Changes to a nanobody against a bacterial CHAD domain-containing protein

The target, a bacterial CHAD domain-containing protein: MSKKKWKIEKLRYSKHLLKIANIILKNRLDNLLYFIDEYFKTNEIEPLHDVRIALRRVRYNMELFLVCYEKKLFMRLYNKIEKLQDLSGSVRDLDVFLENINSLKNENVPVSDQLEVKIREKRNLLQHEFEDELTKFIKSRTLKSFYKIIS

The starting nanobody, numbered sequentially along the chain: QVQLVESGGGLVQAGGSLRLSCAASGNIGIIYRIGWYRQTPGSQRELVATIYTFAGIPAGNTNYVDSVKGRFTISGDNAKNTVYLQMSSLKPEDTAVYYCNLRTMKIPGEPAPEYWGQGTQVTVSS

The two are predicted to dock like this:
């Protein structure tokens, strides 16, 4: 097979994969944007869980299709998604810790009031940081530019 | 400031079609919902159809009130920041003033702005 025919076939194959990747990534980002909006309305644990799931799905599909995209813009968006996922995971970890404290109290195990207060304070600080980063993310030129490219 | 400009209303015979337009301009925030509502005298405005957008591009599912499903279609035009309501198989009971509504995402510490158009009359004759 000549080099010219091989290049043409490779280019055609890449265009089909890129179309599929765009459809999937747009769907994942649309879902994420919907759950971010729901989260901002309520600031509740359940909408936060939905945002975390949506972030993970965006990240996973970005990793799957990374070969389809120009690296600079793609990696900027990926790094923003990863940071948001890490922050939301930190908030979730403290929520789980507080649930464990509550379970111990229900079993009449003594738990320091000072410990619980400090954990709640840290949880609130991390949630505030997460919400600030979410706001920066949805306002970012990086997200808008990538969204327009895949749409 | 967001501004909404509506067009496309008018008089049409039953079974006919109309296309309403809602052009949004100004600093349209991040994620927003555009909805079409309608109102007859003496009644509350009722939701007809909604669409979510991001960066002027449709972002997710559309929703319709049951009475218009299969007859009305909401869509967007990325190039113009415009949302359309295509109305087909019109019935006399569709006669109303149709309003475009835009709501931006509620960001913590910011008010959630809501904007209404002036409305456009749709009249469906028997």
């Amino acid at each position: 097979m000549s080099k010219k025919k091989w290049k043409i076939e490779k280019l055609r194959y890449s265009k089909h994969l890129l179309k599929i990747a765009n459809i999937i990534l747009k769907n994942r980002l649309d879902n994420l944007l919907y759950f971010i909006d729901e989260y901002f309305k309520t600031n509740e644990i359940e909408p936060l869980h939905d945002v975390r799931i949506a972030l993970r799905r965006v990240r996973y599909n970005m990793e799957l299709f990374l070969v389809c995209y120009e690296k600079k813009l793609f990696m900027r968006l990926y790094n923003k998604i990863e940071k948001l996922q890490d922050l939301s995971g930190s908030v979730r970890d403290l929520d789980v810790f507080l649930e464990n404290i509550n379970s111990l109290k229900n079993e009449n195990v003594p738990v320091s009031d000072q410990l619980e207060v400090k954990i709640r304070e840290k949880r609130n600080l991390l949630q505030h940081e997460f919400e600030d980063e979410l706001t920066k993310f949805i306002k970012s030129r990086t997200l808008k530019s990538f969204y327009k490219i895949i749409s | 400031q967001v501004q909404l400009v509506e067009s496309g209303g008018g008089l049409v015979q039953a079974g006919g079609s109309l296309r309403l337009s809602c052009a949004a301009s100004g600093n349209i925030g991040i994620i927003y919902r555009i909805g079409w509502y309608r109102q007859t005298p003496g009644s509350q405005r009722e939701l007809v159809a909604t669409i979510y957008t991001f960066a002027g591009i449709p972002a997710g599912n559309t929703n319709y009130v049951d009475s218009v499903k299969g007859r009305f279609t909401i869509s967007g035009d990325n190039a113009k920041n415009t949302v359309y309501l295509q109305m087909s198989s019109l019935k006399p009971e569709d006669t109303a003033v149709y309003y475009c509504n835009l709501r931006t995402m509620k960001i913590p510490g910011e008010p959630a702005p809501e904007y209404w158009g002036q409305g456009t009359q749709v009249t469906v004759s028997s």

Every structure and effect described here is a computed prediction, and none was measured.

In the first round, the F54Y, M105P and I107L variant was predicted to bind much less strongly than the starting design. In CDR2, Tyr54 kept the phenylalanine's contacts and added a hydrogen bond to the target's Ile138 backbone. In CDR3, however, Met105 had lain against the target's Ile36, Asp37, Phe40 and Ile138, whereas proline only grazed Asp37, and Leu107 hardly reached Thr135. The lost CDR3 packing probably outweighed the new bond.

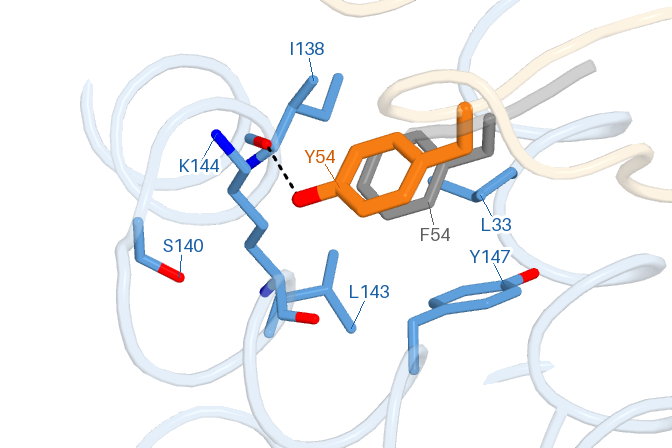
F54Y beside target Leu33, Ile138, Leu143, Lys144 and Tyr147, with the old side chain gray, the new one orange and target residues blue. Dashes in these pictures mark polar contacts in a single prediction; the text counts only contacts that most of the models share.

With I31F and I107L, the modelled complex seemed more tightly bound. In CDR1, Phe31 kept the isoleucine's contact with target Leu33 and extended to Asp37. Leu107, now with Met105 in place, reached target Phe40 as well as Thr135, although Phe54 lost touch with Lys144. Either change could have helped by covering more surface, and both were carried forward into the parent sequence, the best design so far.

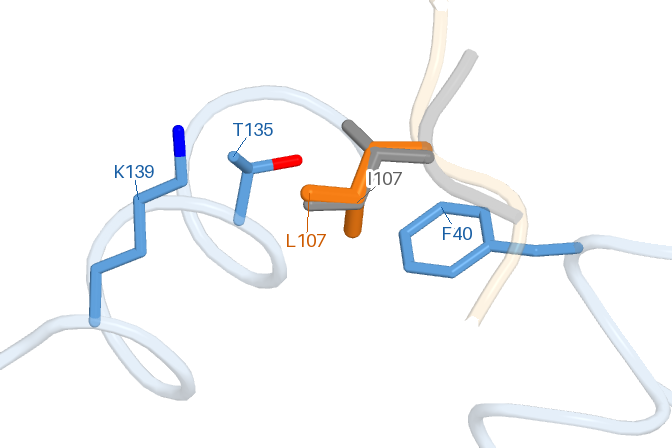
I107L with target Phe40, Thr135 and Lys139.

The I30V, F54Y and P113K form was predicted to grip the target more tightly than the parent sequence. Val30 in CDR1 touched target Ile138 as well as Lys144. Tyr54 added those same residues to its packing on Leu33, Leu143 and Tyr147, and again hydrogen-bonded to the Ile138 backbone, a plausible source of the gain. Position 113 in CDR3 made no steady contact before or after, and Met105 slipped off target Phe40. All three changes joined the parent sequence.

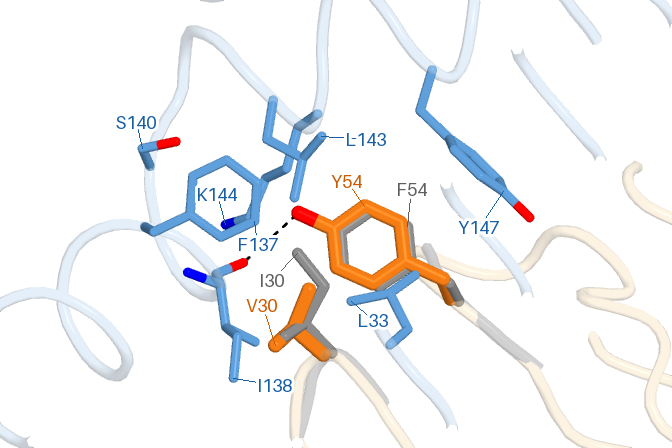
F54Y and I30V among target Leu33, Ile138, Leu143, Lys144 and Tyr147.

Next came Y52R, Y54F and M105L, which lowered the predicted affinity. In CDR2, Tyr52 had rested on target Tyr34 and hydrogen-bonded to Asp37. Arginine formed salt bridges with Asp37 and Glu38, but brought its positive charge close to Lys41. Phe54 lacked the hydroxyl for the backbone bond, Leu105 missed target Ile36, and the binder's framework residue Asn61 lost its hold on Tyr34 and the Asp30 backbone. The salt bridges apparently could not cover these costs, and the parent sequence stayed.

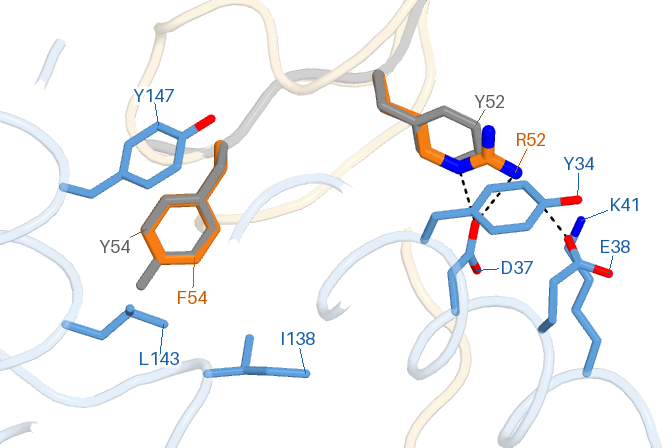
Y54F and Y52R with target Tyr34, Asp37, Glu38, Lys41 and Ile138.

The P58K, L107E and P108L mutant looked like a large step backward in the prediction. Lys58 in CDR2 kept proline's backbone hydrogen bond to target Lys26. Glu107 paired with target Lys139, but the binder's Glu110 lost that same partner, so one salt bridge merely replaced another. Meanwhile positions 107 and 108 both left target Phe40, with Leu108 lying on Asp132 instead. Met105 regained Phe40, but the loop had probably given up too much hydrophobic contact.

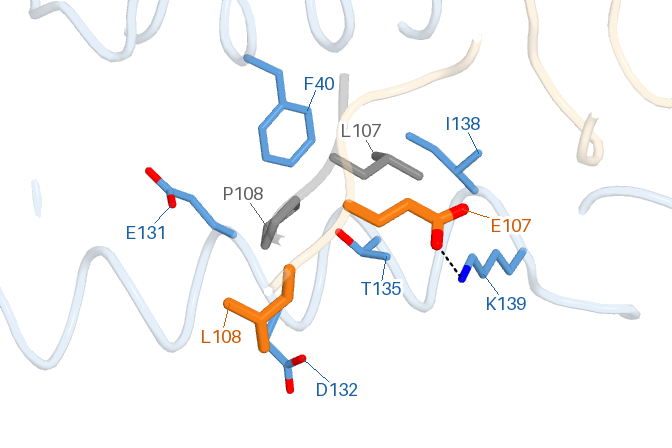
L107E and P108L near target Phe40, Asp132, Thr135 and Lys139.

It seemed from the model that the V30D and Y54N variant bound less strongly than the parent sequence. The binder's new Asp30 formed a salt bridge with target Lys144 but gave up valine's contact with Ile138. Asn54 reached only Leu33 and Tyr147 and made no bond to the Ile138 backbone. An exposed charge pair was probably poor compensation for a well-packed aromatic ring.

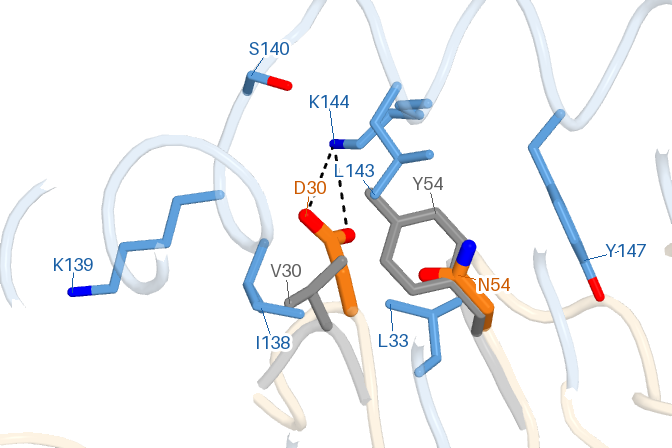
Y54N and V30D with target Leu33, Ile138, Lys144 and Tyr147.

With P58W, L107Y and E110Q, the predicted complex seemed far more loosely bound. The model could not place the binder reliably, so there were no new contacts to read. The changes put bulky rings at the positions facing target Lys26 and Phe40 and removed the charge that had paired with Lys139, but which mattered was unclear.

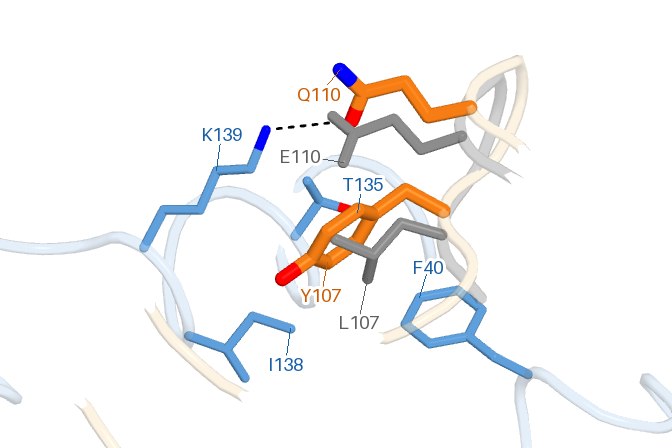
L107Y and E110Q near target Phe40, Thr135 and Lys139.

The F31N, M105W and L107T form was also predicted to grip much less tightly, again without a trustworthy pose. In the parent sequence, these binder positions covered the target from Leu33 through Phe40 to Ile138. Making two of them smaller and polar while enlarging the third may have spoiled the fit to that largely hydrophobic surface.

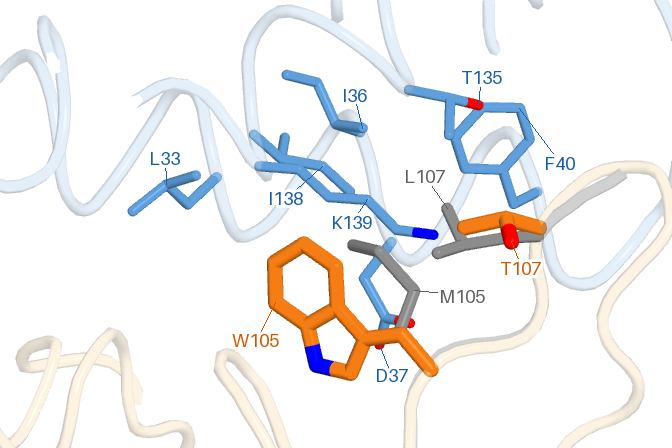
M105W and L107T near target Ile36, Asp37, Phe40, Thr135 and Ile138.

The following round brought F31W and A59I, and the predicted affinity fell sharply. Trp31 added target Ile36 and Ile138 to phenylalanine's contacts, and Ile59 in CDR2 pressed on Asp30, Leu33 and Tyr147 where alanine had only skimmed the surface. Yet the binder's Tyr52 lost both Tyr34 and Asp37, and Asn61 lost its hydrogen bond. The added bulk seemed to have displaced neighbours that were already well seated.

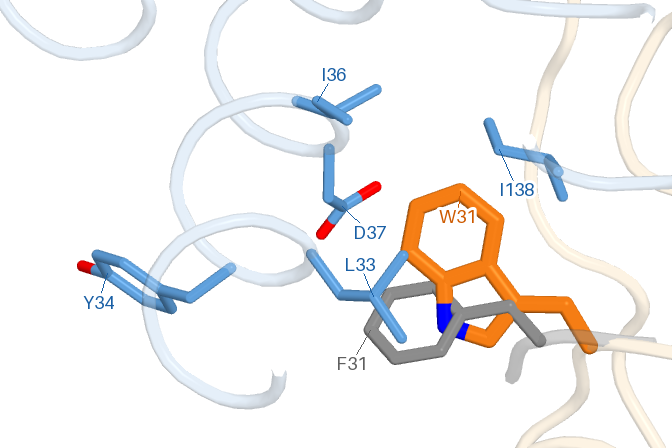
F31W with target Leu33, Tyr34, Ile36, Asp37 and Ile138.

The F31M, Y52F and I57L mutant looked like a step backward in predicted binding. Met31 touched the same target residues as phenylalanine. Phe52 lay against Leu33, Tyr34 and Asp37 but could not hydrogen-bond to the aspartate, and Asn61 lost its bond too. In CDR2, Leu57 kept only Tyr147, where isoleucine had also reached Lys148 and Ser151. New contacts elsewhere, including a backbone bond from Pro58 to target Tyr147, apparently did not make up the difference.

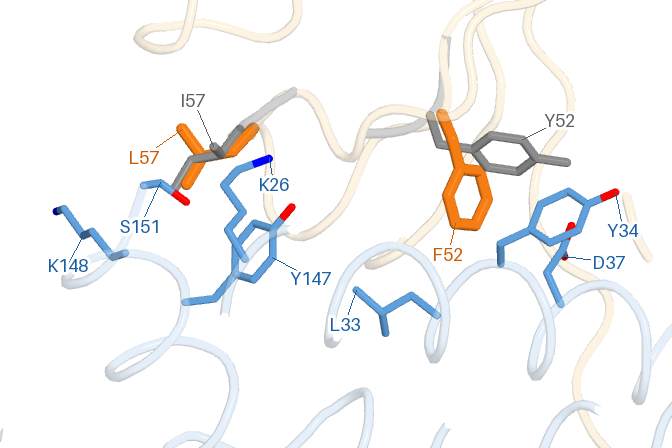
Y52F and I57L with target Tyr34, Asp37, Tyr147, Lys148 and Ser151.

The Y52N, I57Y and M105K variant was predicted to bind far less strongly, and the binder shifted on the target. Asn52 made no lasting contact, Tyr57 left target Tyr147 while keeping Lys148 and Ser151, and Asn61 came away. Lys105 formed a salt bridge with Asp37 but abandoned Ile36 and Ile138, suggesting that methionine's hydrophobic contacts mattered more than matching the nearby charge.

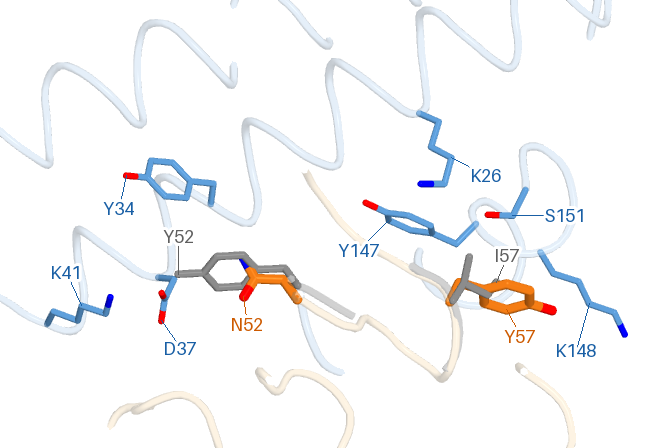
I57Y and Y52N near target Tyr34, Asp37, Tyr147, Lys148 and Ser151.

With Y54N, P58A and L107I, the modelled complex seemed much more loosely bound, and its arrangement was too uncertain to interpret. Asn54 had still allowed a defined pose alongside V30D. Here, losing the ring together with proline's rigidity and the leucine facing target Phe40 may have weakened too many places at once.

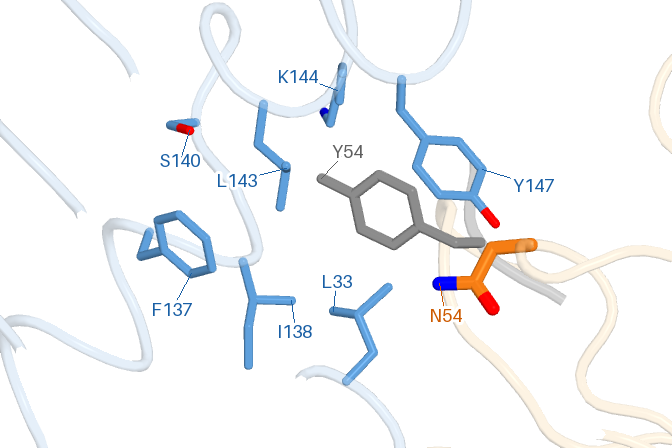
Y54N, with the variant laid onto the earlier design's pose, near target Leu33, Ile138, Leu143 and Tyr147.

The F31G and Y52K form was predicted to hold the target far less tightly, and no dependable pose emerged. The changes removed the neighbouring rings that had covered target Leu33, Tyr34 and Asp37. Glycine offers no side chain and lysine no flat face, so lost packing was a reasonable guess, though no contacts could confirm it.

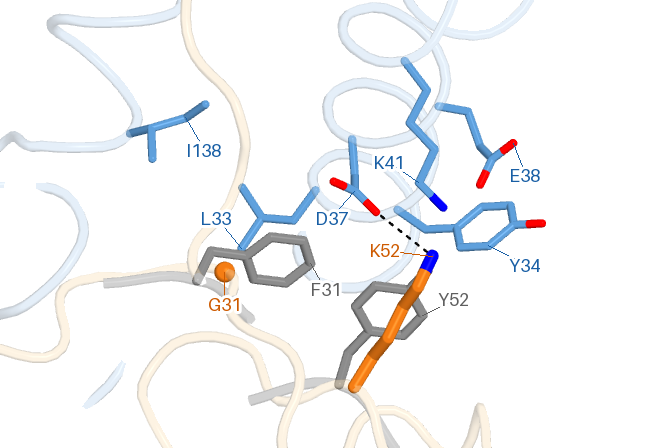
Y52K and F31G near target Leu33, Tyr34, Asp37 and Glu38.

Then came A55V and I57V in CDR2, which left the predicted affinity about where it was. Val55 settled against target Lys144, which alanine had only brushed, while the shorter Val57 kept Tyr147 but lost Lys148 and Ser151. The gain and loss may have cancelled, or both may have been minor. The parent sequence was retained.

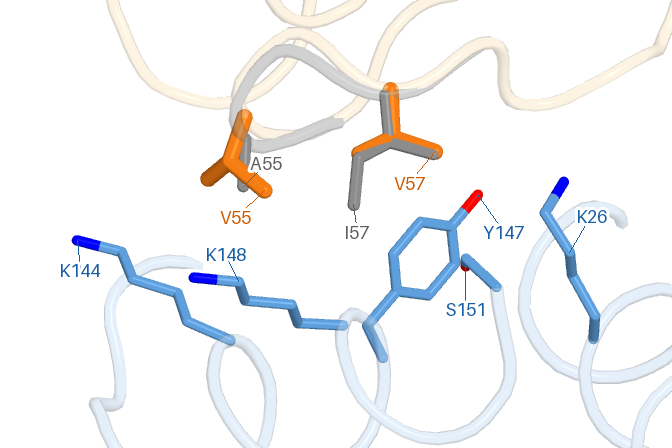
I57V and A55V with target Lys144, Tyr147, Lys148 and Ser151.

The F31G, Y52F and Y54V mutant looked like a major setback in the prediction. Gly31 had no stable contact, Phe52 lost the bond to target Asp37, and Val54 lost Ile138, Leu143 and Lys144 while picking up Asp30. The binder's Ile57 also came off the target. Its Arg33 formed salt bridges with Asp37 and Glu38, but once more charge pairs seemed unable to replace aromatic packing.

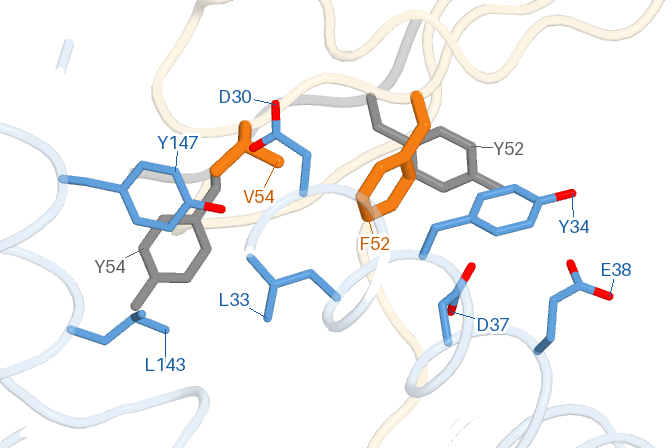
Y54V and Y52F with target Asp30, Leu33, Tyr34, Asp37 and Tyr147.

It seemed from the model that the V30Q and M105R variant bound much less strongly. Gln30 made no steady contact where valine had touched target Ile138 and Lys144. Arg105 kept Ile138 and formed a salt bridge with Asp37, but lost Ile36, and the Asn61 hydrogen bond disappeared. As with lysine, a positive charge here came with less hydrophobic packing, although the change at position 30 could have shared the blame.

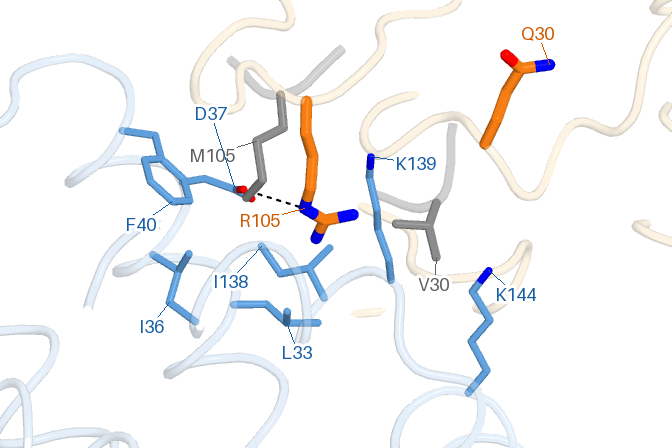
M105R and V30Q near target Ile36, Asp37, Ile138 and Lys144.

With Y54L and A55F, the predicted complex seemed far more loosely bound. Leu54 reached only target Leu33 and Tyr147, while Phe55 took over Leu143, Lys144 and Tyr147. Moving the ring along by one residue thus preserved some coverage, but neither side chain held Ile138. Val30 also lost Lys144 and Asn61 its hydrogen bond, suggesting that the ring's exact placement mattered.

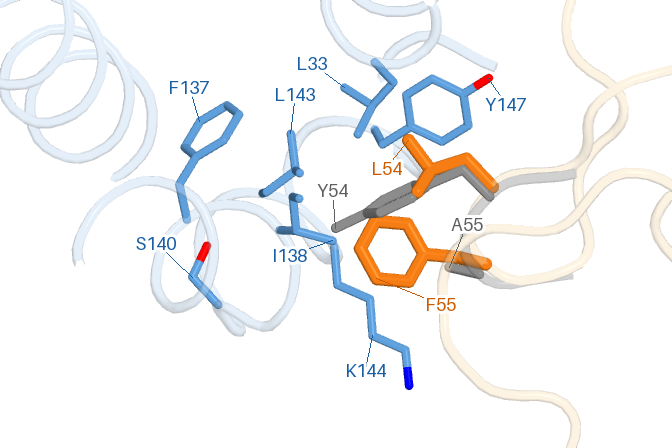
Y54L and A55F among target Leu33, Ile138, Leu143, Lys144 and Tyr147.

The I57V and P58Y form was predicted to grip less tightly than the parent sequence. Val57 again kept only target Tyr147, and Tyr58 preserved the backbone bond to Lys26 without adding packing. The binder's Ala59 and Gly60 moved onto target Asp30, while Asn61 let go and Val30 lost Ile138. Since I57V had been tolerated alongside A55V, replacing proline was the likelier cause, though Val55 may have masked a cost earlier.

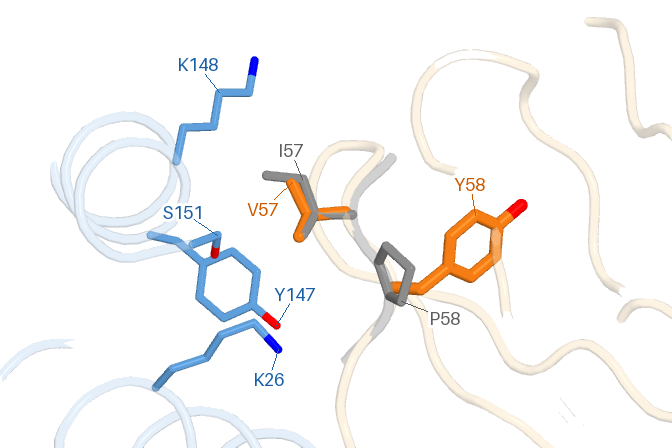
I57V and P58Y near target Lys26, Tyr147, Lys148 and Ser151.

The best design overall was the one from the third round, carrying I30V, I31F, F54Y, I107L and P113K. It was predicted to bind far more strongly than the start, with a confidently modelled interface.

Its sequence: QVQLVESGGGLVQAGGSLRLSCAASGNIGVFYRIGWYRQTPGSQRELVATIYTYAGIPAGNTNYVDSVKGRFTISGDNAKNTVYLQMSSLKPEDTAVYYCNLRTMKLPGEPAKEYWGQGTQVTVSS

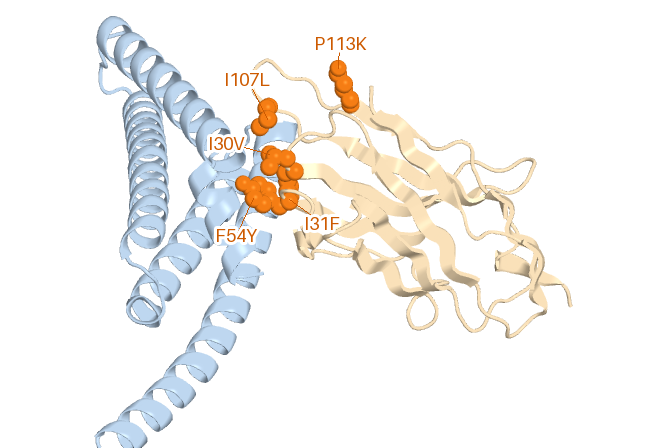
The final complex, with the target pale blue, the binder pale orange and side chains that differ from the start as orange spheres.

Because changes always came in groups, the preferences at single positions remained inferences. The predictions favored a binder that covered the target's helical face with well-fitted hydrophobic and aromatic side chains. Tyrosine suited position 54, packing among target Leu33, Leu143, Lys144 and Tyr147 while bonding to the Ile138 backbone, and position 52, resting on Tyr34 while bonding to Asp37. Phe31 covered target Leu33 and Asp37, and the small Val30 fitted against Ile138 and Lys144. In CDR3, the favored set was flexible Met105 against target Ile36 and Ile138, Leu107 and Pro108 on Phe40, and Glu110 paired with Lys139. A branched hydrophobic residue at 57 on target Tyr147, proline at 58 by Lys26, and Asn61 bonded to the Asp30 backbone completed the interface.

The predictions disfavored designs that traded this packing for salt bridges, removed the rings at 31, 52 or 54, or added enough bulk to unseat Tyr52 and Asn61. They favored modest changes that extended contact while keeping the existing hydrogen bonds in place.